# Nanobody variants against a bacterial iron-sulfur cluster assembly accessory protein

The starting design is a 124-residue nanobody that sits against a helix and the neighbouring strands of its target, a bacterial iron-sulfur cluster assembly accessory protein. Every structure here is modelled, and every statement about binding is a prediction from those models, not a measurement.

Target sequence: MLEITEKASEMVKDFLKDRDDIQAIRIMLSQGGCSGPALGMAVDEPHDNDQEFDDRGVKFVVEKSLYERAKPIKVDYVNSEMGSGFDITSNLPVQPSSCCSSCSC

Starting design: QVQLQESGGGLVQPGGSLRLSCAASGFTDGPSVMSWVRQAPGEGREWVSDIGSSSGRIFYADSVKGRFTIARDNVKNTLYLLMDSLKSDDTAVYYCARTDFYLEDGIIRSREHWGQGTQVTVSS

Numbering is sequential along each chain and follows no antibody scheme.

The binder's CDR2 runs along the polar side of the target helix. Its Ser53, Ser54 and Ser55 hydrogen-bond to target Asp14, while its Asp50 and Arg57 form salt bridges with target Lys7 and Glu6, respectively. In CDR1, Val33 rests on target Met11 and Pro31 on target Phe15.

CDR3 gathers Phe101, Leu103 and Ile108 around that same phenylalanine. It also pairs with a target strand, through backbone hydrogen bonds from binder Gly106 to target Val43 and from binder Ile108 to target Met41.

## Ser55Thr

Introducing Ser55Thr is predicted to raise binding above that of the starting design. Threonine keeps both hydrogen bonds that this CDR2 serine makes to target Asp14 and also packs against it. Binder Ser54 gains contacts with the same aspartate, and binder Val33 reaches target Tyr77. The added methyl group probably makes the fit snugger while leaving the hydroxyl available. Thr55 is carried forward.

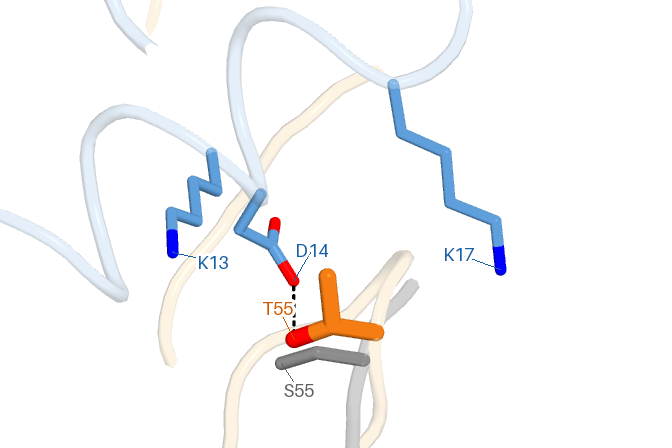
Ser55Thr beside target Lys13, Asp14 and Lys17, with the old side chain in gray, the new one in orange and target residues in blue. Dashes in these pictures mark polar contacts in a single prediction; the text goes by what most predictions agree on, which may be fewer bonds.

## Asp50Gln

Predicted affinity following Asp50Gln decreases relative to the best design so far. The CDR2 aspartate forms a salt bridge with target Lys7 and lies against both Lys7 and Met11. Glutamine trades these contacts for a hydrogen bond to target Asn79, and binder Phe59 loses touch with target Met11. A neutral amide seems a poor substitute for the charge pair, and Asp50 stays.

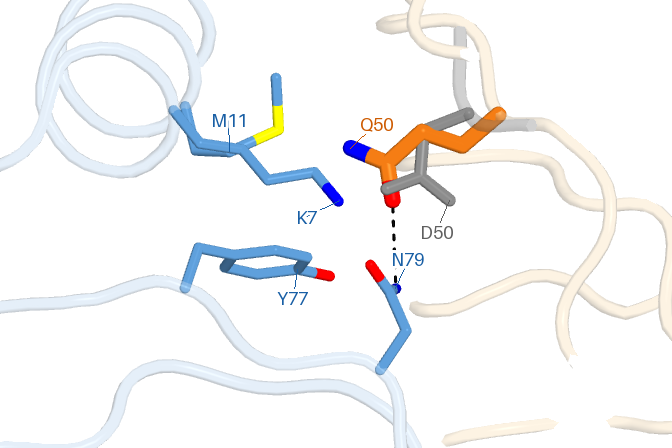
Asp50Gln with target Lys7, Met11, Tyr77 and Asn79.

## Asp50Tyr

With Asp50Tyr in place, the target is predicted to be engaged far worse than by the best design so far. Tyrosine contacts target Met11 but has no charge to offer target Lys7. Binder Trp47, in the framework, picks up contacts with target Ser80 and Ser84, yet these do not compensate. Fitting in a bulky ring may add to the cost of the lost salt bridge. The mutation is dropped.

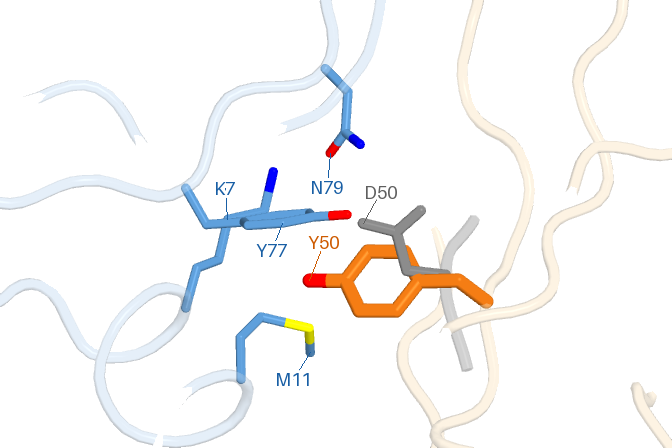
Asp50Tyr with target Lys7, Met11, Tyr77 and Asn79.

## Pro31Leu

Carrying Pro31Leu, the binder is expected to bind worse than the best design so far. Leucine preserves the CDR1 contact with target Phe15 and extends to target Asp14, but binder Ser53 and Ser54 each lose a hydrogen bond to that aspartate. The longer side chain may disturb the CDR2 network, or the loop may need proline's rigidity. Pro31 is retained.

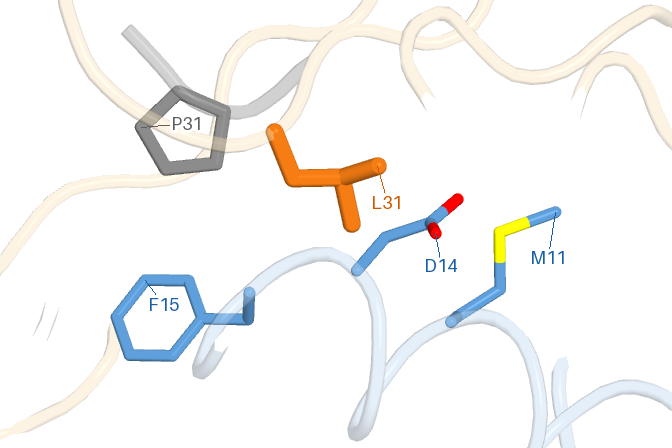
Pro31Leu with target Met11, Asp14 and Phe15.

## Ile108Lys

Predicted affinity for Ile108Lys is severely compromised against the best design so far. In CDR3, isoleucine nestles against target Phe15 and Met41 while its backbone pairs with Met41. The variant cannot be placed reliably on the target, so its contacts are unknown. A likely cause is the cost of burying a charge in a hydrophobic patch. Ile108 stays.

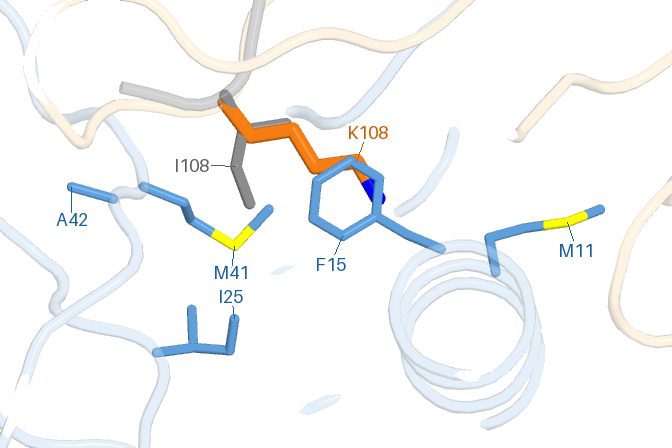
Ile108Lys laid onto the earlier design's pose, with target Met11, Phe15, Ile25, Met41 and Ala42.

## Leu103Pro

Introducing Leu103Pro is predicted to lower binding compared with the best design so far. This CDR3 leucine covers target Phe15, Arg19 and Val43, whereas proline only grazes the first two. Binder Ile108 takes up contact with target Val43, apparently without making up the loss. Proline probably lacks the reach and may also constrain the loop, so Leu103 remains.

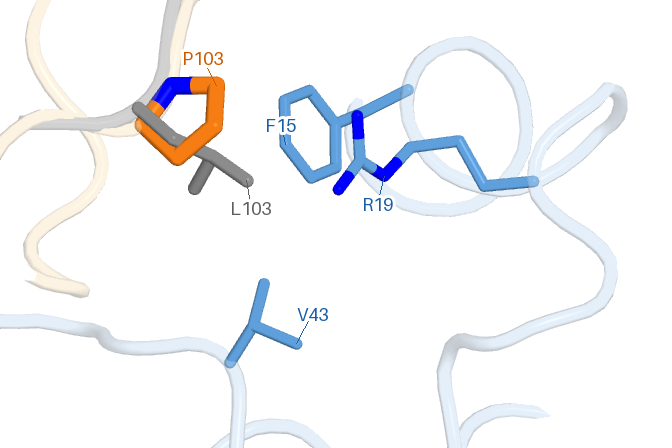
Leu103Pro with target Phe15, Arg19 and Val43.

## Val33Pro

Following Val33Pro, computed affinity falls below that of the best design so far. Proline still meets target Met11 but exchanges target Tyr77 for Asp14. Nearby, binder Pro31 leaves target Phe15 and makes a backbone hydrogen bond to target Lys17, and several CDR2 contacts rearrange. This suggests that a second proline shifts CDR1 away from its hydrophobic seat. Val33 is kept.

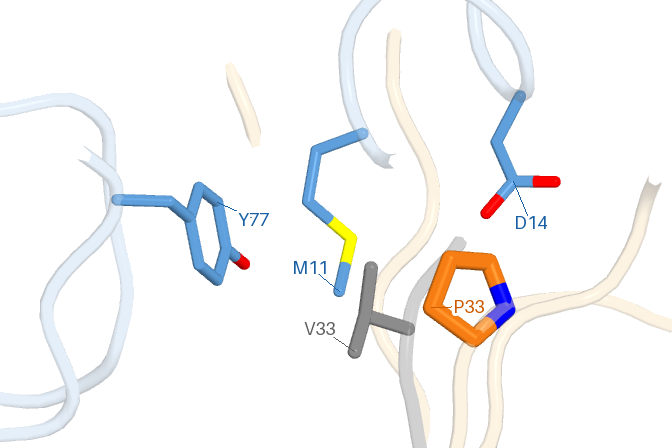
Val33Pro with target Met11, Asp14 and Tyr77.

## Val33Trp/Ile108Val

With Val33Trp/Ile108Val in place, modelled engagement of the target is weaker than for the best design so far. Tryptophan stays on target Met11 and adds packing and a hydrogen bond at Asp14, but gives up Tyr77. In CDR3, valine retains isoleucine's contacts with target Phe15 and Met41. The large ring may crowd the helix, or the smaller valine may fill its patch less well; the pair cannot separate these explanations. Neither mutation is kept.

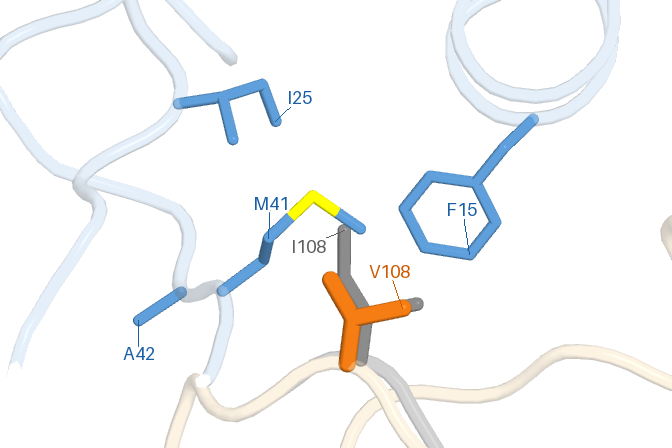
Ile108Val with target Phe15, Ile25, Met41 and Ala42.

## Gly52Leu/Glu112Met

Carrying Gly52Leu/Glu112Met, the binder is expected to bind better than the best design so far. In CDR2, glycine hardly reaches target Asp14, while leucine lies across target Glu10, Met11 and Asp14, plausibly filling a gap against the helix. In CDR3, methionine rests on target Gly83 and Ser84 and gives up glutamate's hydrogen bonds to Ser84. This variant alone cannot assign the gain to either mutation. Both are carried forward.

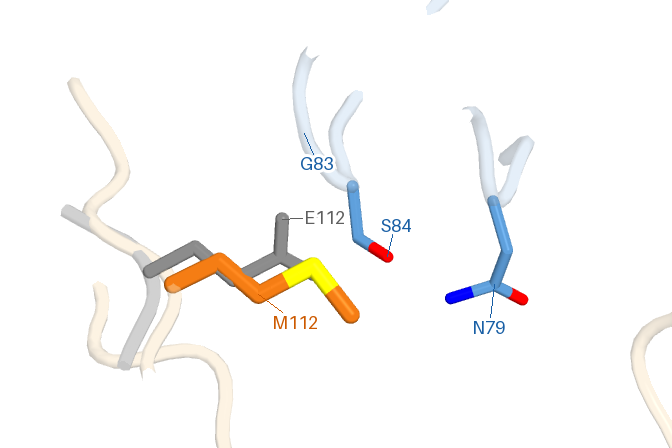
Glu112Met with target Asn79, Gly83 and Ser84.

## Met112Glu

Predicted affinity for Met112Glu is essentially unaltered from the best design so far. The reversion swaps packing against target Gly83 and Ser84 for a hydrogen bond to the Ser84 backbone. Because the earlier gain survives without methionine, binder Leu52 is its likely source. The design keeps Met112.

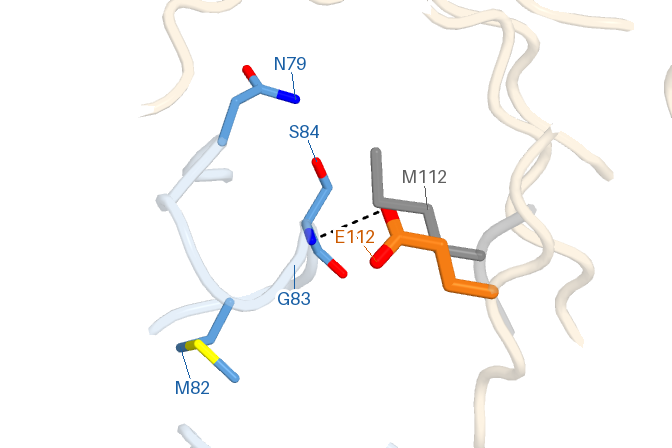
Met112Glu with target Asn79, Met82, Gly83 and Ser84.

## Asp50Leu

Introducing Asp50Leu is predicted to weaken binding relative to the best design so far. Leucine touches target Met11 but forfeits the salt bridge to target Lys7. Amide, aromatic and aliphatic replacements all lose this bridge and all fare worse, which points to the negative charge as the useful feature. Asp50 stays.

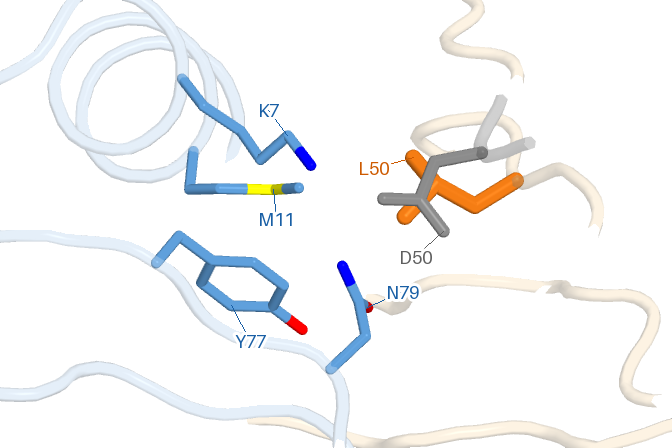
Asp50Leu with target Lys7, Met11, Tyr77 and Asn79.

## Thr55Met/Thr99Asp

With the best design so far as reference, modelled affinity decreases following Thr55Met/Thr99Asp. Methionine reaches target Lys13 and keeps the backbone hydrogen bond to target Asp14, but loses the one made by threonine's hydroxyl. In CDR3, Asp99 turns a marginal contact with target Tyr77 into a hydrogen bond, while binder Met112 slips off target Gly83. The missing hydroxyl or the new charge could each be responsible. Both threonines stay.

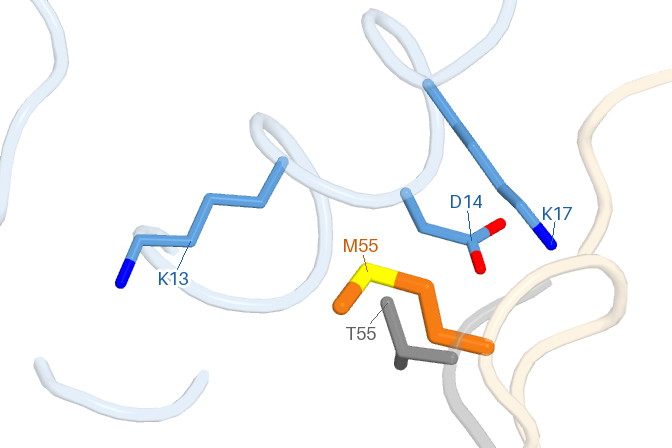
Thr55Met with target Lys13, Asp14 and Lys17.

## Gly106Thr/Ile107Leu

With Gly106Thr/Ile107Leu in place, the target is predicted to be engaged about as well as by the best design so far. Threonine preserves the CDR3 backbone bond to target Val43 and adds packing there. Leucine settles on target Gly40, whereas isoleucine only brushes target Met41 and Ala42. These positions may contribute more through their backbone than their side chains. The pair is not adopted.

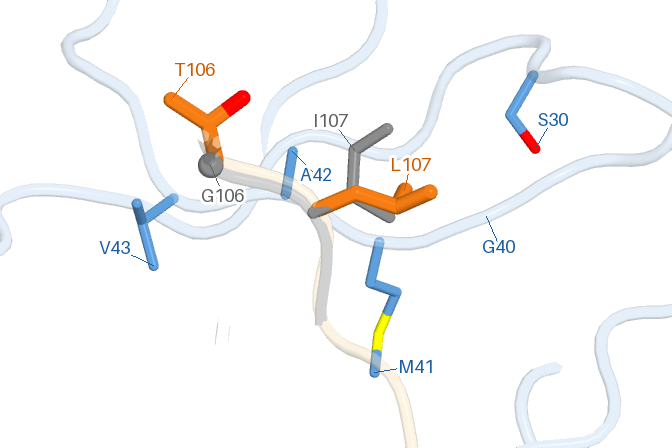
Gly106Thr/Ile107Leu with target Ser30, Gly40, Met41, Ala42 and Val43.

## Ser54Lys

Carrying Ser54Lys, the binder is expected to bind better than the best design so far. Like serine, lysine at this CDR2 position lies against target Asp14 and Lys17 and makes a backbone hydrogen bond to Asp14, though the one to Lys17 disappears. These contacts do not explain the gain. One possibility is longer-range attraction to the acidic target residues Asp14 and Asp18. Lys54 is carried forward.

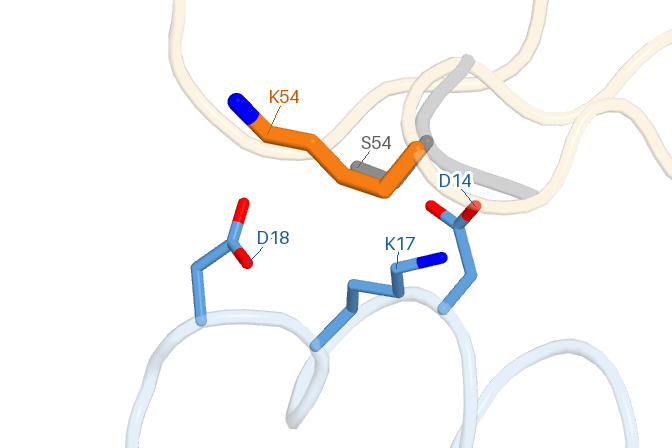
Ser54Lys with target Asp14, Lys17 and Asp18.

## Gly56Arg

Computed affinity for Gly56Arg is about level with the best design so far. Both glycine and arginine make only glancing contact with target Asp14. The new CDR2 side chain probably faces solvent, where its charge contributes little. Gly56 remains.

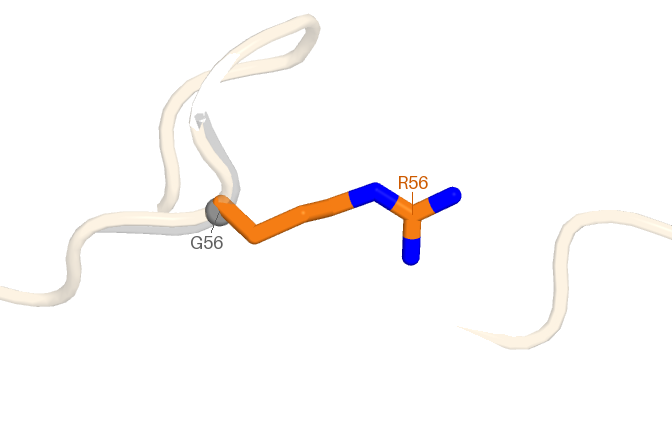
Gly56Arg, with no target residue close enough to be drawn.

## Lys54Arg/Thr99Gln

Introducing Lys54Arg/Thr99Gln is predicted to leave binding about the same as for the best design so far. Arginine reproduces lysine's charge and its contacts with target Asp14 and Lys17. Glutamine hydrogen-bonds to target Tyr77 and the Ser84 backbone, both of which threonine scarcely reaches. However, binder Phe101 loses target Tyr77, and binder Met112 loses target Gly83 and Ser84. The new bonds and lost packing may cancel. Neither mutation is kept.

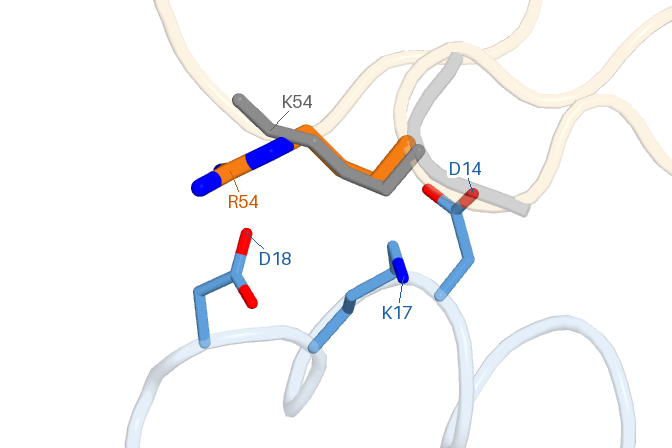
Lys54Arg with target Asp14, Lys17 and Asp18.

## Gly52Leu/Ser54Lys/Ser55Thr/Glu112Met

The best design overall carries Gly52Leu/Ser54Lys/Ser55Thr/Glu112Met. It is predicted to bind far better than the starting design, and its interface is modelled with confidence.

Final design: QVQLQESGGGLVQPGGSLRLSCAASGFTDGPSVMSWVRQAPGEGREWVSDILSKTGRIFYADSVKGRFTIARDNVKNTLYLLMDSLKSDDTAVYYCARTDFYLEDGIIRSRMHWGQGTQVTVSS

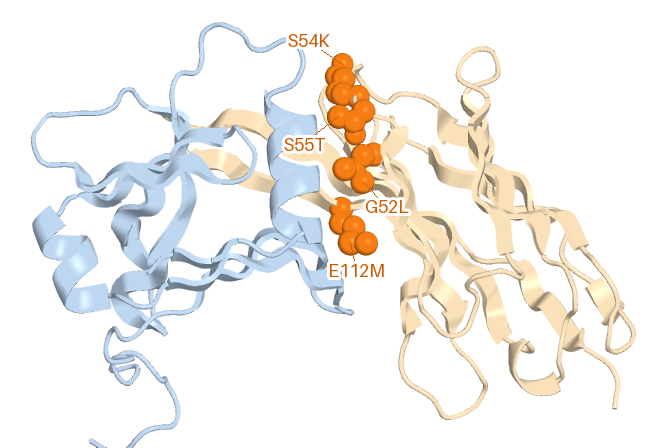
The whole final complex, with the target in pale blue, the binder in pale orange and the side chains that differ from the start as orange spheres.

Along the target helix, the predictions favor a CDR2 that combines close packing with matched charges. That means aspartate at binder position 50 facing target Lys7, and leucine at 52 covering target Glu10, Met11 and Asp14. Around target Asp14, the favored design has small hydroxyl side chains at binder positions 53 and 55, with threonine preferred at 55. Lysine is favored at 54, where arginine may also serve.

Around target Phe15, Met41 and Val43, the predictions favor keeping the binder's hydrophobic Leu103 and Ile108, alongside the untested Phe101 and the backbone pairing at 106 and 108. In CDR1 they favor the compact Pro31 and Val33. Binder positions 56 and 112, and 106 and 107 together, tolerate the replacements tried.

The changes to avoid, on these predictions, are a lysine at binder position 108, loss of the charge at 50, a longer side chain at 31 and proline at 33 or 103. New contacts are worth weighing against those they displace, since several variants gain a hydrogen bond and are still predicted to bind worse.